The starting design was a 68-residue minibinder, two helices joined by a loop, modelled against an mRNA interferase from Ignavibacteria. Its second helix lay along a target helix and the acidic loops nearby, while its first helix met the end of the target chain.

Target sequence: MSSSKIYPKQCEIWKINLDPTLGSEMKKTRPVIIISNSIVNKSSLRIVVPLTGYKPDDDQWDWKIKITPDNINGLTKDSVVDALNIRSVSLDRFQQKLGVISVDKLLEIQNAVTMIIEEI

Starting design: MTLDEQIRETDRKISVVEARIARLAGEIAYRTGRSSAKVVKQLRARYDRAQDRLAELRAERAELEALR

Predicted starting complex, target first:
């Protein structure tokens, strides 16, 4: 049971273990949304964006995405993605699948990531 | 980098941004009424920034051309 291989996929929300990275708290778990595509996901890495608690001031930023609890995402409170917190994480950090986001929410996140990097 | 090389590099950037503007215009037209208001707002913000960036690049190119 505990040895089952996991395959976190695009649009899934997972609790991940962030402990420890920079001498922060000994143990920390945080929900993340997987945004990396199926080609990248053949590797041992996932590109993710963490979820934090939503605050009304977040609405002023086009690259912050509000995620409201719904029937499929497994969230219990209004949350926000900040595209500036995009990161790569190892499969070793993944603990528990919470749910999935809609394609429309994935598109919002993809646009947020694109808008903060695309310029040239 | 030589002046000619700088102009060619600026022209490559202009080409990329022009193509981006064209794609964004089409995507905005398609997504309006079909996707969330957030998506459409984001696409418009990207379009507006790309237009501003294009103007910056064209001004840069004009400065380089004046030195040639």

All structures here were computed, as was every verdict on binding; nothing was measured. Each mutant was built from the best design so far, the baseline, and compared with it. Edited residues always belong to the binder, and the residues they contact belong to the target.

The first mutant had aspartate in place of Ser35, a loop residue grazing Leu107, and leucine in place of Arg49, which formed a salt bridge from the second helix to Glu119. Predicted binding went sharply downward. Asp35 still grazed Leu107, Leu49 only brushed Met115, and several contacts elsewhere disappeared. Losing the charge pair probably contributed.

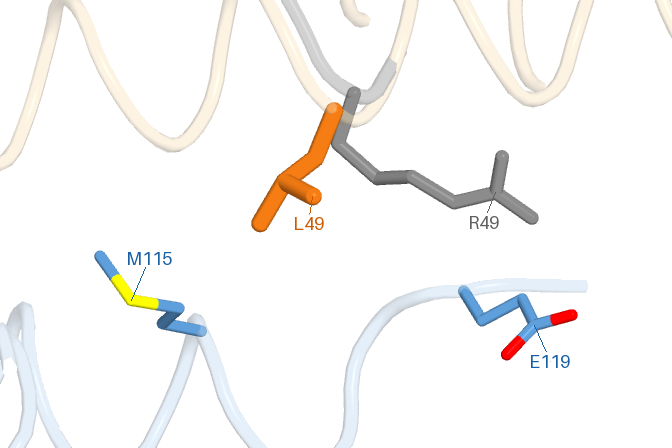
Leucine in place of Arg49 near Met115 and Glu119, with the old side chain gray, the new one orange and target residues blue. Each close-up shows one of several predicted models, with close polar atoms joined by dashes; the discussion ignores those that don't recur across predictions.

Next came asparagine in place of Arg20 and histidine in place of Gln42. From the first helix, Arg20 had paired with Glu118 and hydrogen-bonded to the backbone of Glu118 and Glu119. From the second, Gln42 had bonded to the backbone of Asp62 and Glu108 and rested against Asn111. Modelled binding fell a long way, and no reliable pose emerged. Both hydrogen-bond networks may depend on side-chain reach and shape.

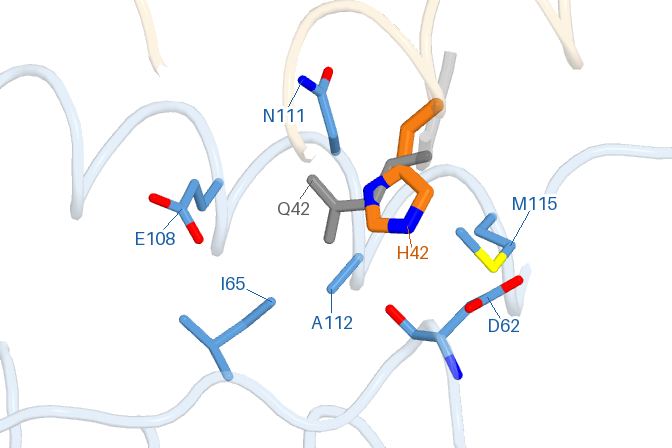
Histidine in place of Gln42, with Asp62, Glu108 and Asn111.

Glutamate in place of Arg20, the partner of Glu118, was combined with glutamine in place of Arg53, which lay against Glu119 and bonded to the backbone of Ile120. Binding was predicted to be far worse. Gln53 kept the Glu119 contact but lost the bond, and Glu20 sat close to Glu118, likely turning attraction into repulsion.

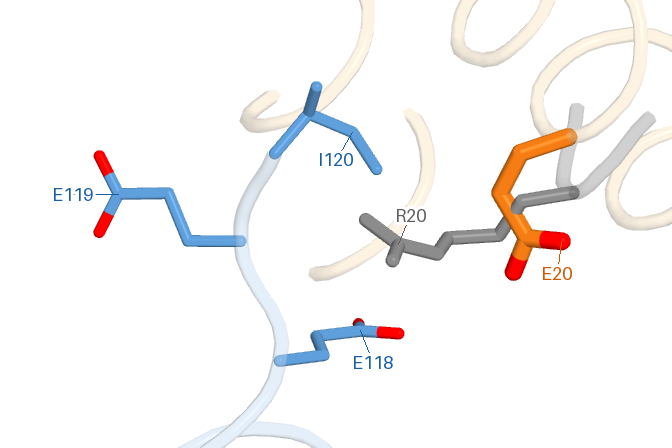
Glutamate in place of Arg20, with Glu118, Glu119 and Ile120.

Another mutant put tyrosine in place of Ser35, at the edge of Leu107, and proline in place of Arg49, which paired with Glu119. It was expected to bind much less avidly than the baseline. Tyr35 reached Asp104, but the salt bridge vanished and the binder's Val16 and Val17 came off Ile120. Proline lacks a backbone hydrogen-bond donor and may have distorted the helix.

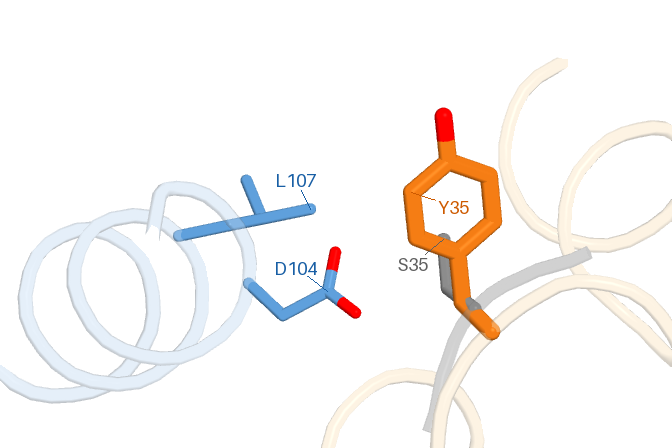
Tyrosine in place of Ser35, with Asp104 and Leu107.

Methionine then went in place of both Arg20, beside Glu118, and Arg31, which leaned on Leu107 from the first helix. The predicted direction was steeply down, with the binder's position left uncertain. Methionine is long but uncharged, so it presumably could not replace Arg20's salt bridge and hydrogen bonds.

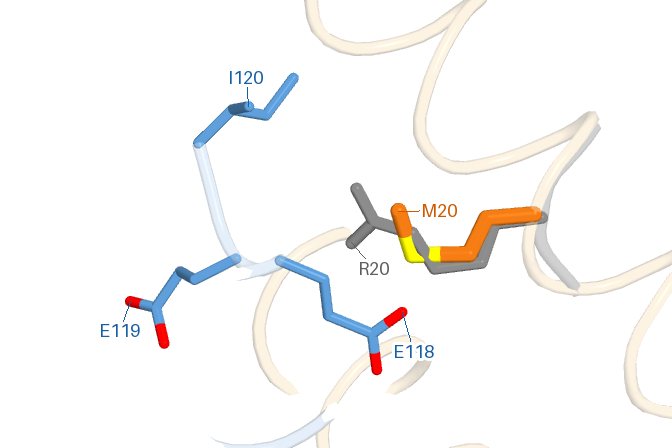
Methionine in place of Arg20, overlaid on the baseline's pose, with Glu118, Glu119 and Ile120.

On the second helix, arginine in place of Lys41, which paired with Asp62, came with glutamine in place of Arg46. That arginine had bonded to Asn111, lain across Thr114 and Met115, and formed a salt bridge with Glu118. Computed binding dropped heavily, without a dependable pose. Position 41 kept its charge, making the shorter, neutral Gln46 the likelier cause.

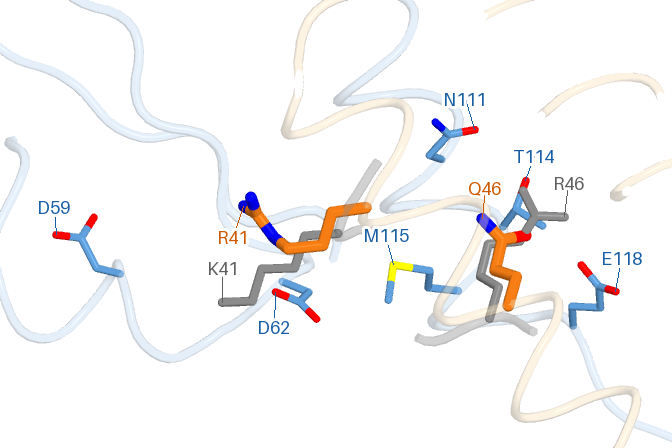
Glutamine in place of Arg46 and arginine in place of Lys41, with Asp62, Asn111, Met115 and Glu118.

Glutamate in place of Arg20, next to Glu118, returned alongside lysine in place of Arg31, next to Leu107. This mutant's computed binding was far poorer than the baseline's. Lys31 held on to Leu107 and Glu20 met Ile120, but like charges again faced each other at Glu118. The binder also lost Arg46's bond to Asn111 and Arg49's salt bridge, suggesting that the disturbance spread.

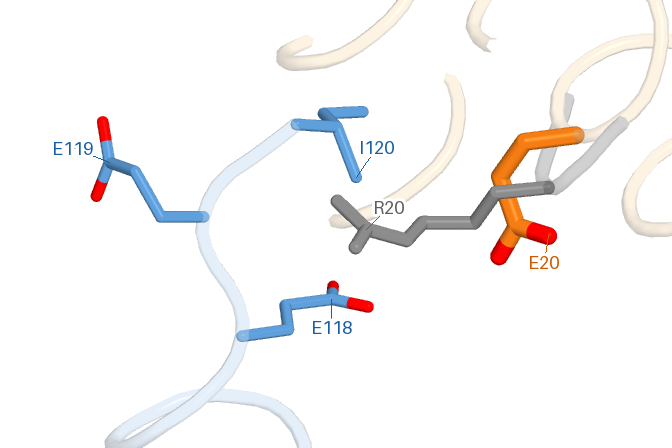
Glutamate in place of Arg20, beside Glu118, Glu119 and Ile120.

Phenylalanine in place of Gln42 and histidine in place of Arg53 changed two residues that bonded to target backbone, the former at Asp62 and Glu108, the latter at Ile120. The prediction was a much looser hold, and the complex could not be modelled with confidence. A phenyl ring cannot donate those hydrogen bonds, and histidine may lack arginine's reach.

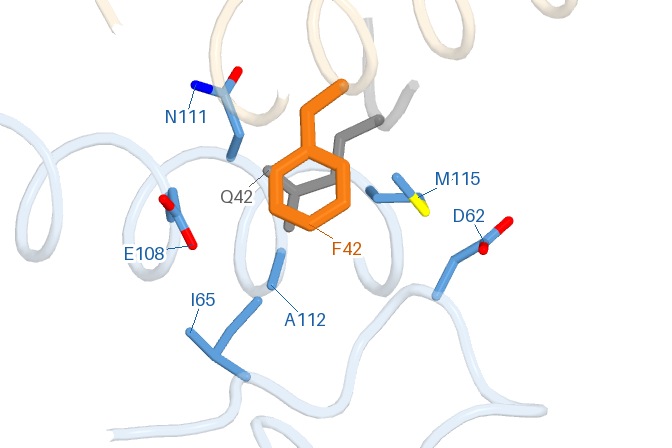
Phenylalanine in place of Gln42, with Asp62, Glu108 and Asn111.

The following mutant carried phenylalanine in place of Val17, which touched Ile120 from the first helix, and serine in place of Lys41, the partner of Asp62. Predicted binding moved strongly downward. Phe17 still met Ile120, while Ser41 made no lasting contact. Although the binder's Arg53 gained a salt bridge with Glu119, that apparently did not offset the lost Asp62 pairing, the bulky ring, or both.

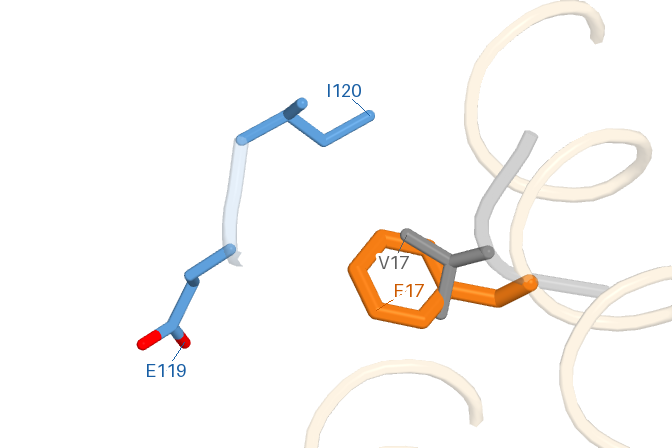
Phenylalanine in place of Val17, with Glu119 and Ile120.

Proline in place of Lys41, opposite Asp62, was tried with methionine in place of Leu43, which skimmed Asn111. Modelled binding went down substantially. Met43 settled against Asn111, but the salt bridge was gone, and the binder's Ser36 and Lys38 lost contacts with Glu108, Trp61 and Asp62. Proline may have unsettled the start of the second helix.

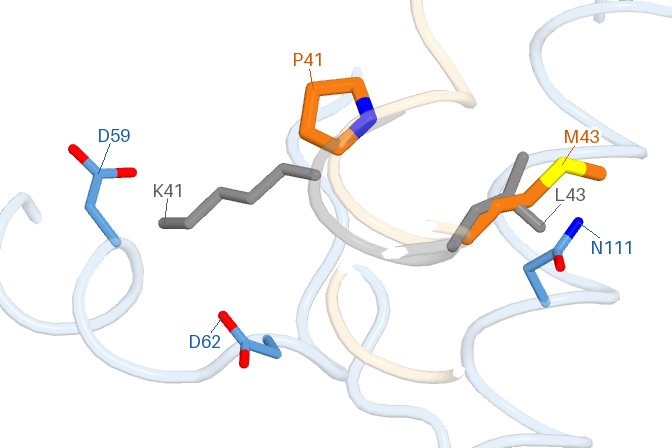
Methionine in place of Leu43 and proline in place of Lys41, with Asp62 and Asn111.

Then came arginine in place of Leu43, on the fringe of Asn111, and histidine in place of Arg49, the partner of Glu119. Binding was computed to be much worse, and no convincing arrangement was found. Histidine is shorter and mostly neutral, so probably a poor partner for glutamate, while Leu43 may have helped hold the binder's helices together.

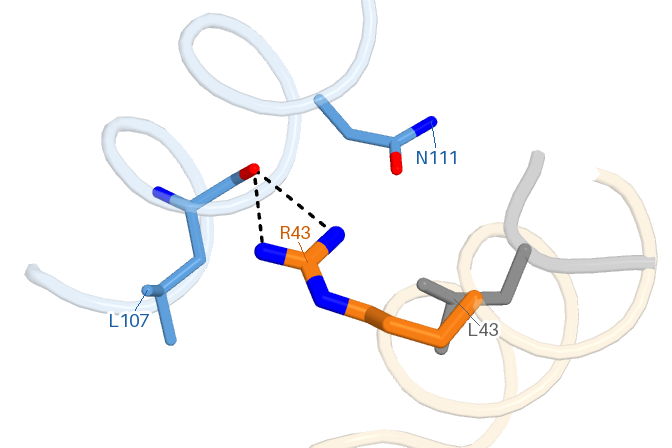
Arginine in place of Leu43, with Leu107 and Asn111.

Threonine in place of Gln42 and histidine in place of Arg46 altered neighbouring helical turns that together spanned Asp62, Glu108, Asn111, Thr114, Met115 and Glu118. The mutant was expected to bind far more weakly, and its placement was unresolved. Both replacements were shorter, which plausibly put those partners out of reach.

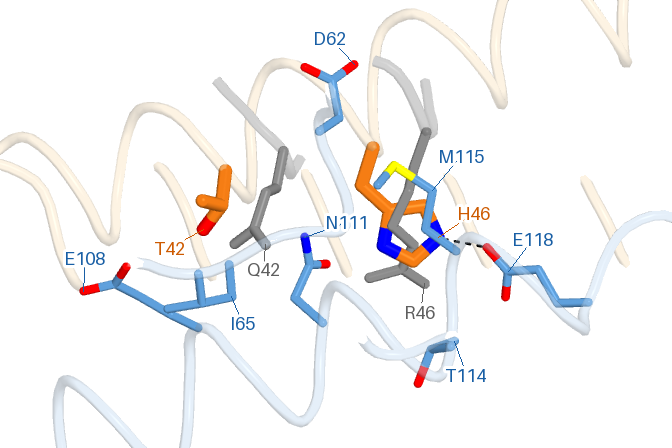
Histidine in place of Arg46 and threonine in place of Gln42, with Asp62, Glu108, Asn111 and Glu118.

Alanine in place of Val16, which sat against Ile120, accompanied tyrosine in place of Arg49, which paired with Glu119. The calculation pointed sharply downward for binding. Ala16 hardly reached Ile120, and Tyr49 lay against Met115. That new contact seemingly could not repay a lost salt bridge and thinner hydrophobic cover.

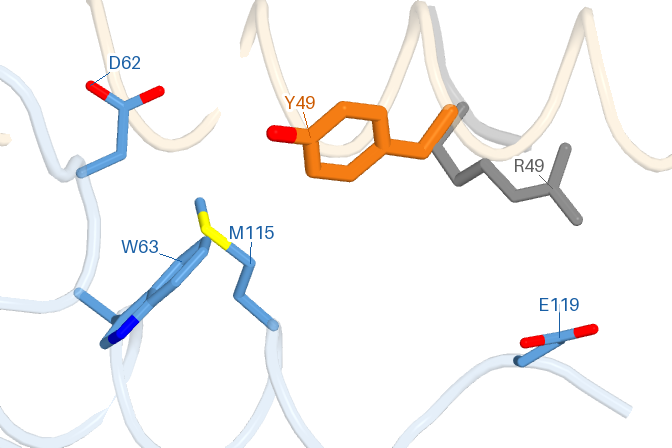
Tyrosine in place of Arg49, with Met115 and Glu119.

Tyrosine in place of Ser35, near Leu107, reappeared with asparagine in place of Gln42, the link to the backbone of Asp62 and Glu108. Predicted binding fell steeply, leaving no trustworthy pose. Asparagine has glutamine's amide on a chain one carbon shorter, perhaps too short to bridge those groups.

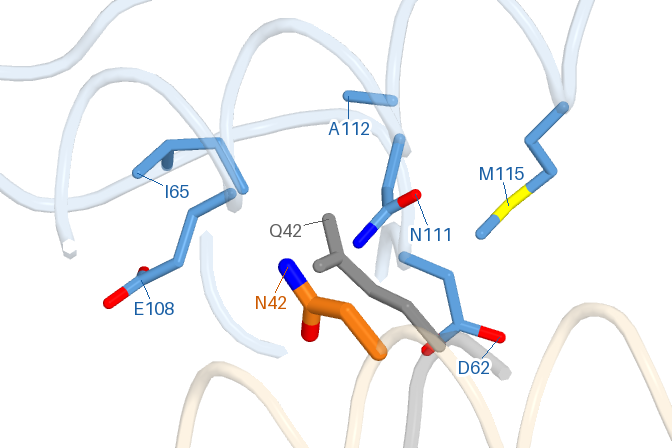
Asparagine in place of Gln42, with Asp62, Glu108 and Asn111.

On the first helix, tyrosine went in place of Thr10, which had no steady target contact, and isoleucine in place of Val17, which touched Ile120. Predicted binding was better, and both edits entered the baseline. Tyr10 also stayed clear of the target, while Ile17 kept the Ile120 contact. An extra carbon may have improved the fit, but the contacts did not explain the gain or show which edit supplied it.

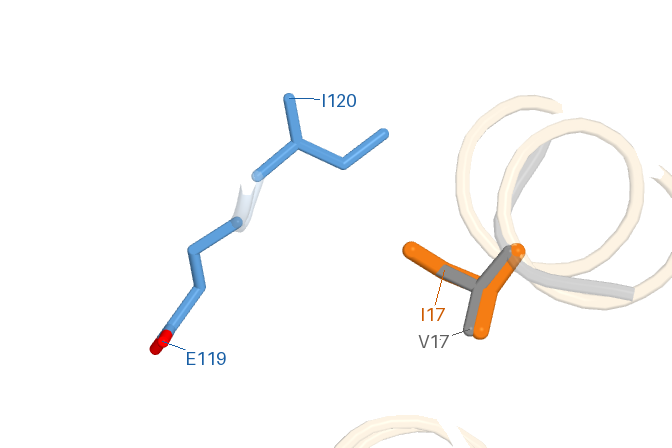
Isoleucine in place of Val17, with Glu119 and Ile120.

This baseline received arginine in place of Ser36, a loop residue hydrogen-bonded to Glu108, and asparagine in place of Gln42, bonded to the backbone of Asp62 and Glu108. The mutant was expected to bind much less avidly, and the model could not place it reliably. The shortened amide was again a suspect, though arginine might also have crowded the serine's spot.

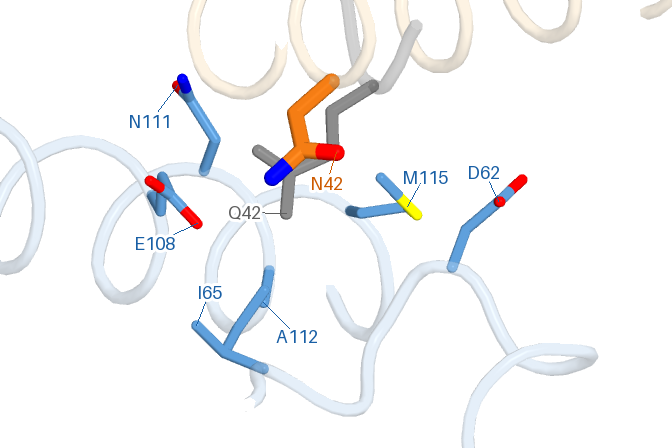
Asparagine in place of Gln42, beside Asp62, Glu108 and Asn111.

Asparagine in place of Arg49 and valine in place of Arg53 changed both arginines on the second helix that faced Glu119. Modelled binding headed far downward. The new residues made only glancing contacts with the target's tail, and the binder's Val16 and Arg20 each lost an interaction there. This acidic stretch appeared to need long, positive partners.

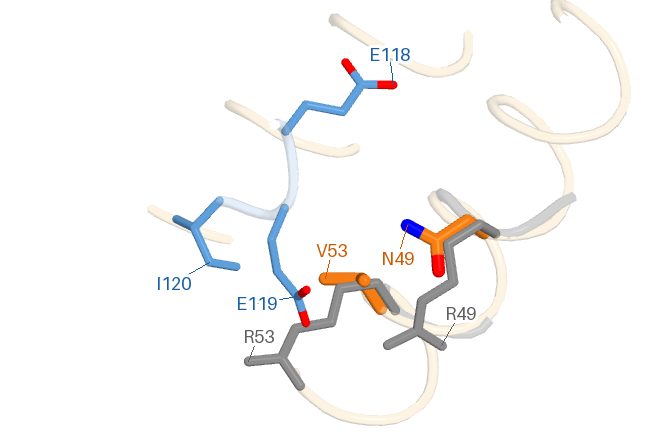
Valine in place of Arg53 and asparagine in place of Arg49, with Glu118, Glu119 and Ile120.

Methionine in place of Arg31, which leaned on Leu107, was paired with tyrosine in place of Val39, which touched Leu107 and Glu108 from the second helix. Predicted binding went up, and both edits were carried forward. Met31 made no steady contact, whereas Tyr39 kept valine's partners and added Asn111, with a hydrogen bond involving backbone. The binder's Gln42 also reached Met115. The ring's broader coverage was a plausible reason, though neither edit was tested alone.

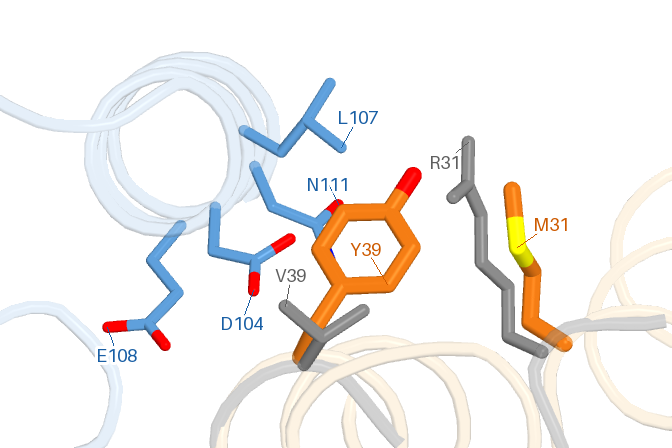
Tyrosine in place of Val39 and methionine in place of Arg31, with Leu107, Glu108 and Asn111.

On that background came arginine in place of Lys13, by then only brushing Ile120, and proline in place of Lys41, still paired with Asp62. Computed binding was far worse, with no credible pose. Proline was the likelier cause, since it removes the charge and tends to disrupt helices.

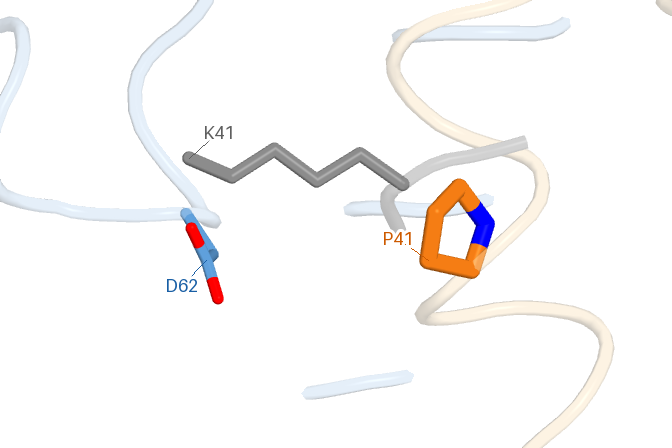
Proline in place of Lys41, with Asp62.

The best design overall therefore carried Tyr10, Ile17, Met31 and Tyr39. It was predicted to bind better than the start, through a confidently modelled interface.

Final design: MTLDEQIREYDRKISVIEARIARLAGEIAYMTGRSSAKYVKQLRARYDRAQDRLAELRAERAELEALR

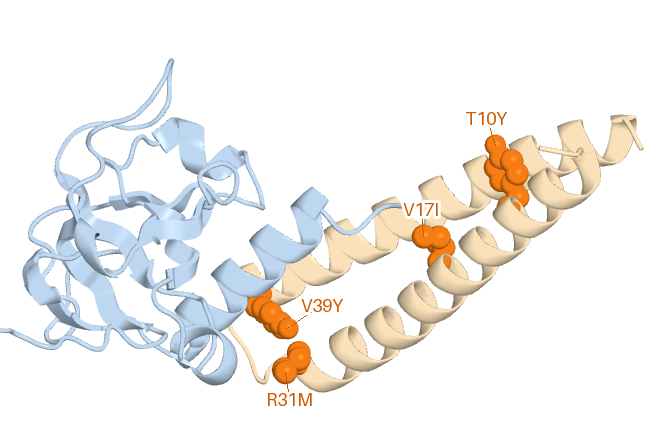
The final complex, with the target pale blue, the binder pale orange and side chains that differ from the start as orange spheres.

Because edits always came in pairs, lessons about single positions remain inferences. For this target, the predictions favor long, positive side chains facing its acidic loops: Arg20 and Arg46 for Glu118, Arg49 and Arg53 for Glu119, and Lys38 and Lys41 near Asp62. They favor glutamine at binder position 42, bridging the backbone of Asp62 and Glu108, and retain Ser36 as a small hydrogen-bond partner for Glu108.

Around that polar core, they favor valine at 16 and isoleucine at 17 against Ile120, and tyrosine at 39 across Leu107, Glu108 and Asn111. Arginine at 31 appears dispensable, at least alongside Tyr39. What they disfavor is negative charge beside Glu118, proline within the second helix, shorter or ring-shaped substitutes for Gln42, and giving up a salt bridge for hydrophobic contact.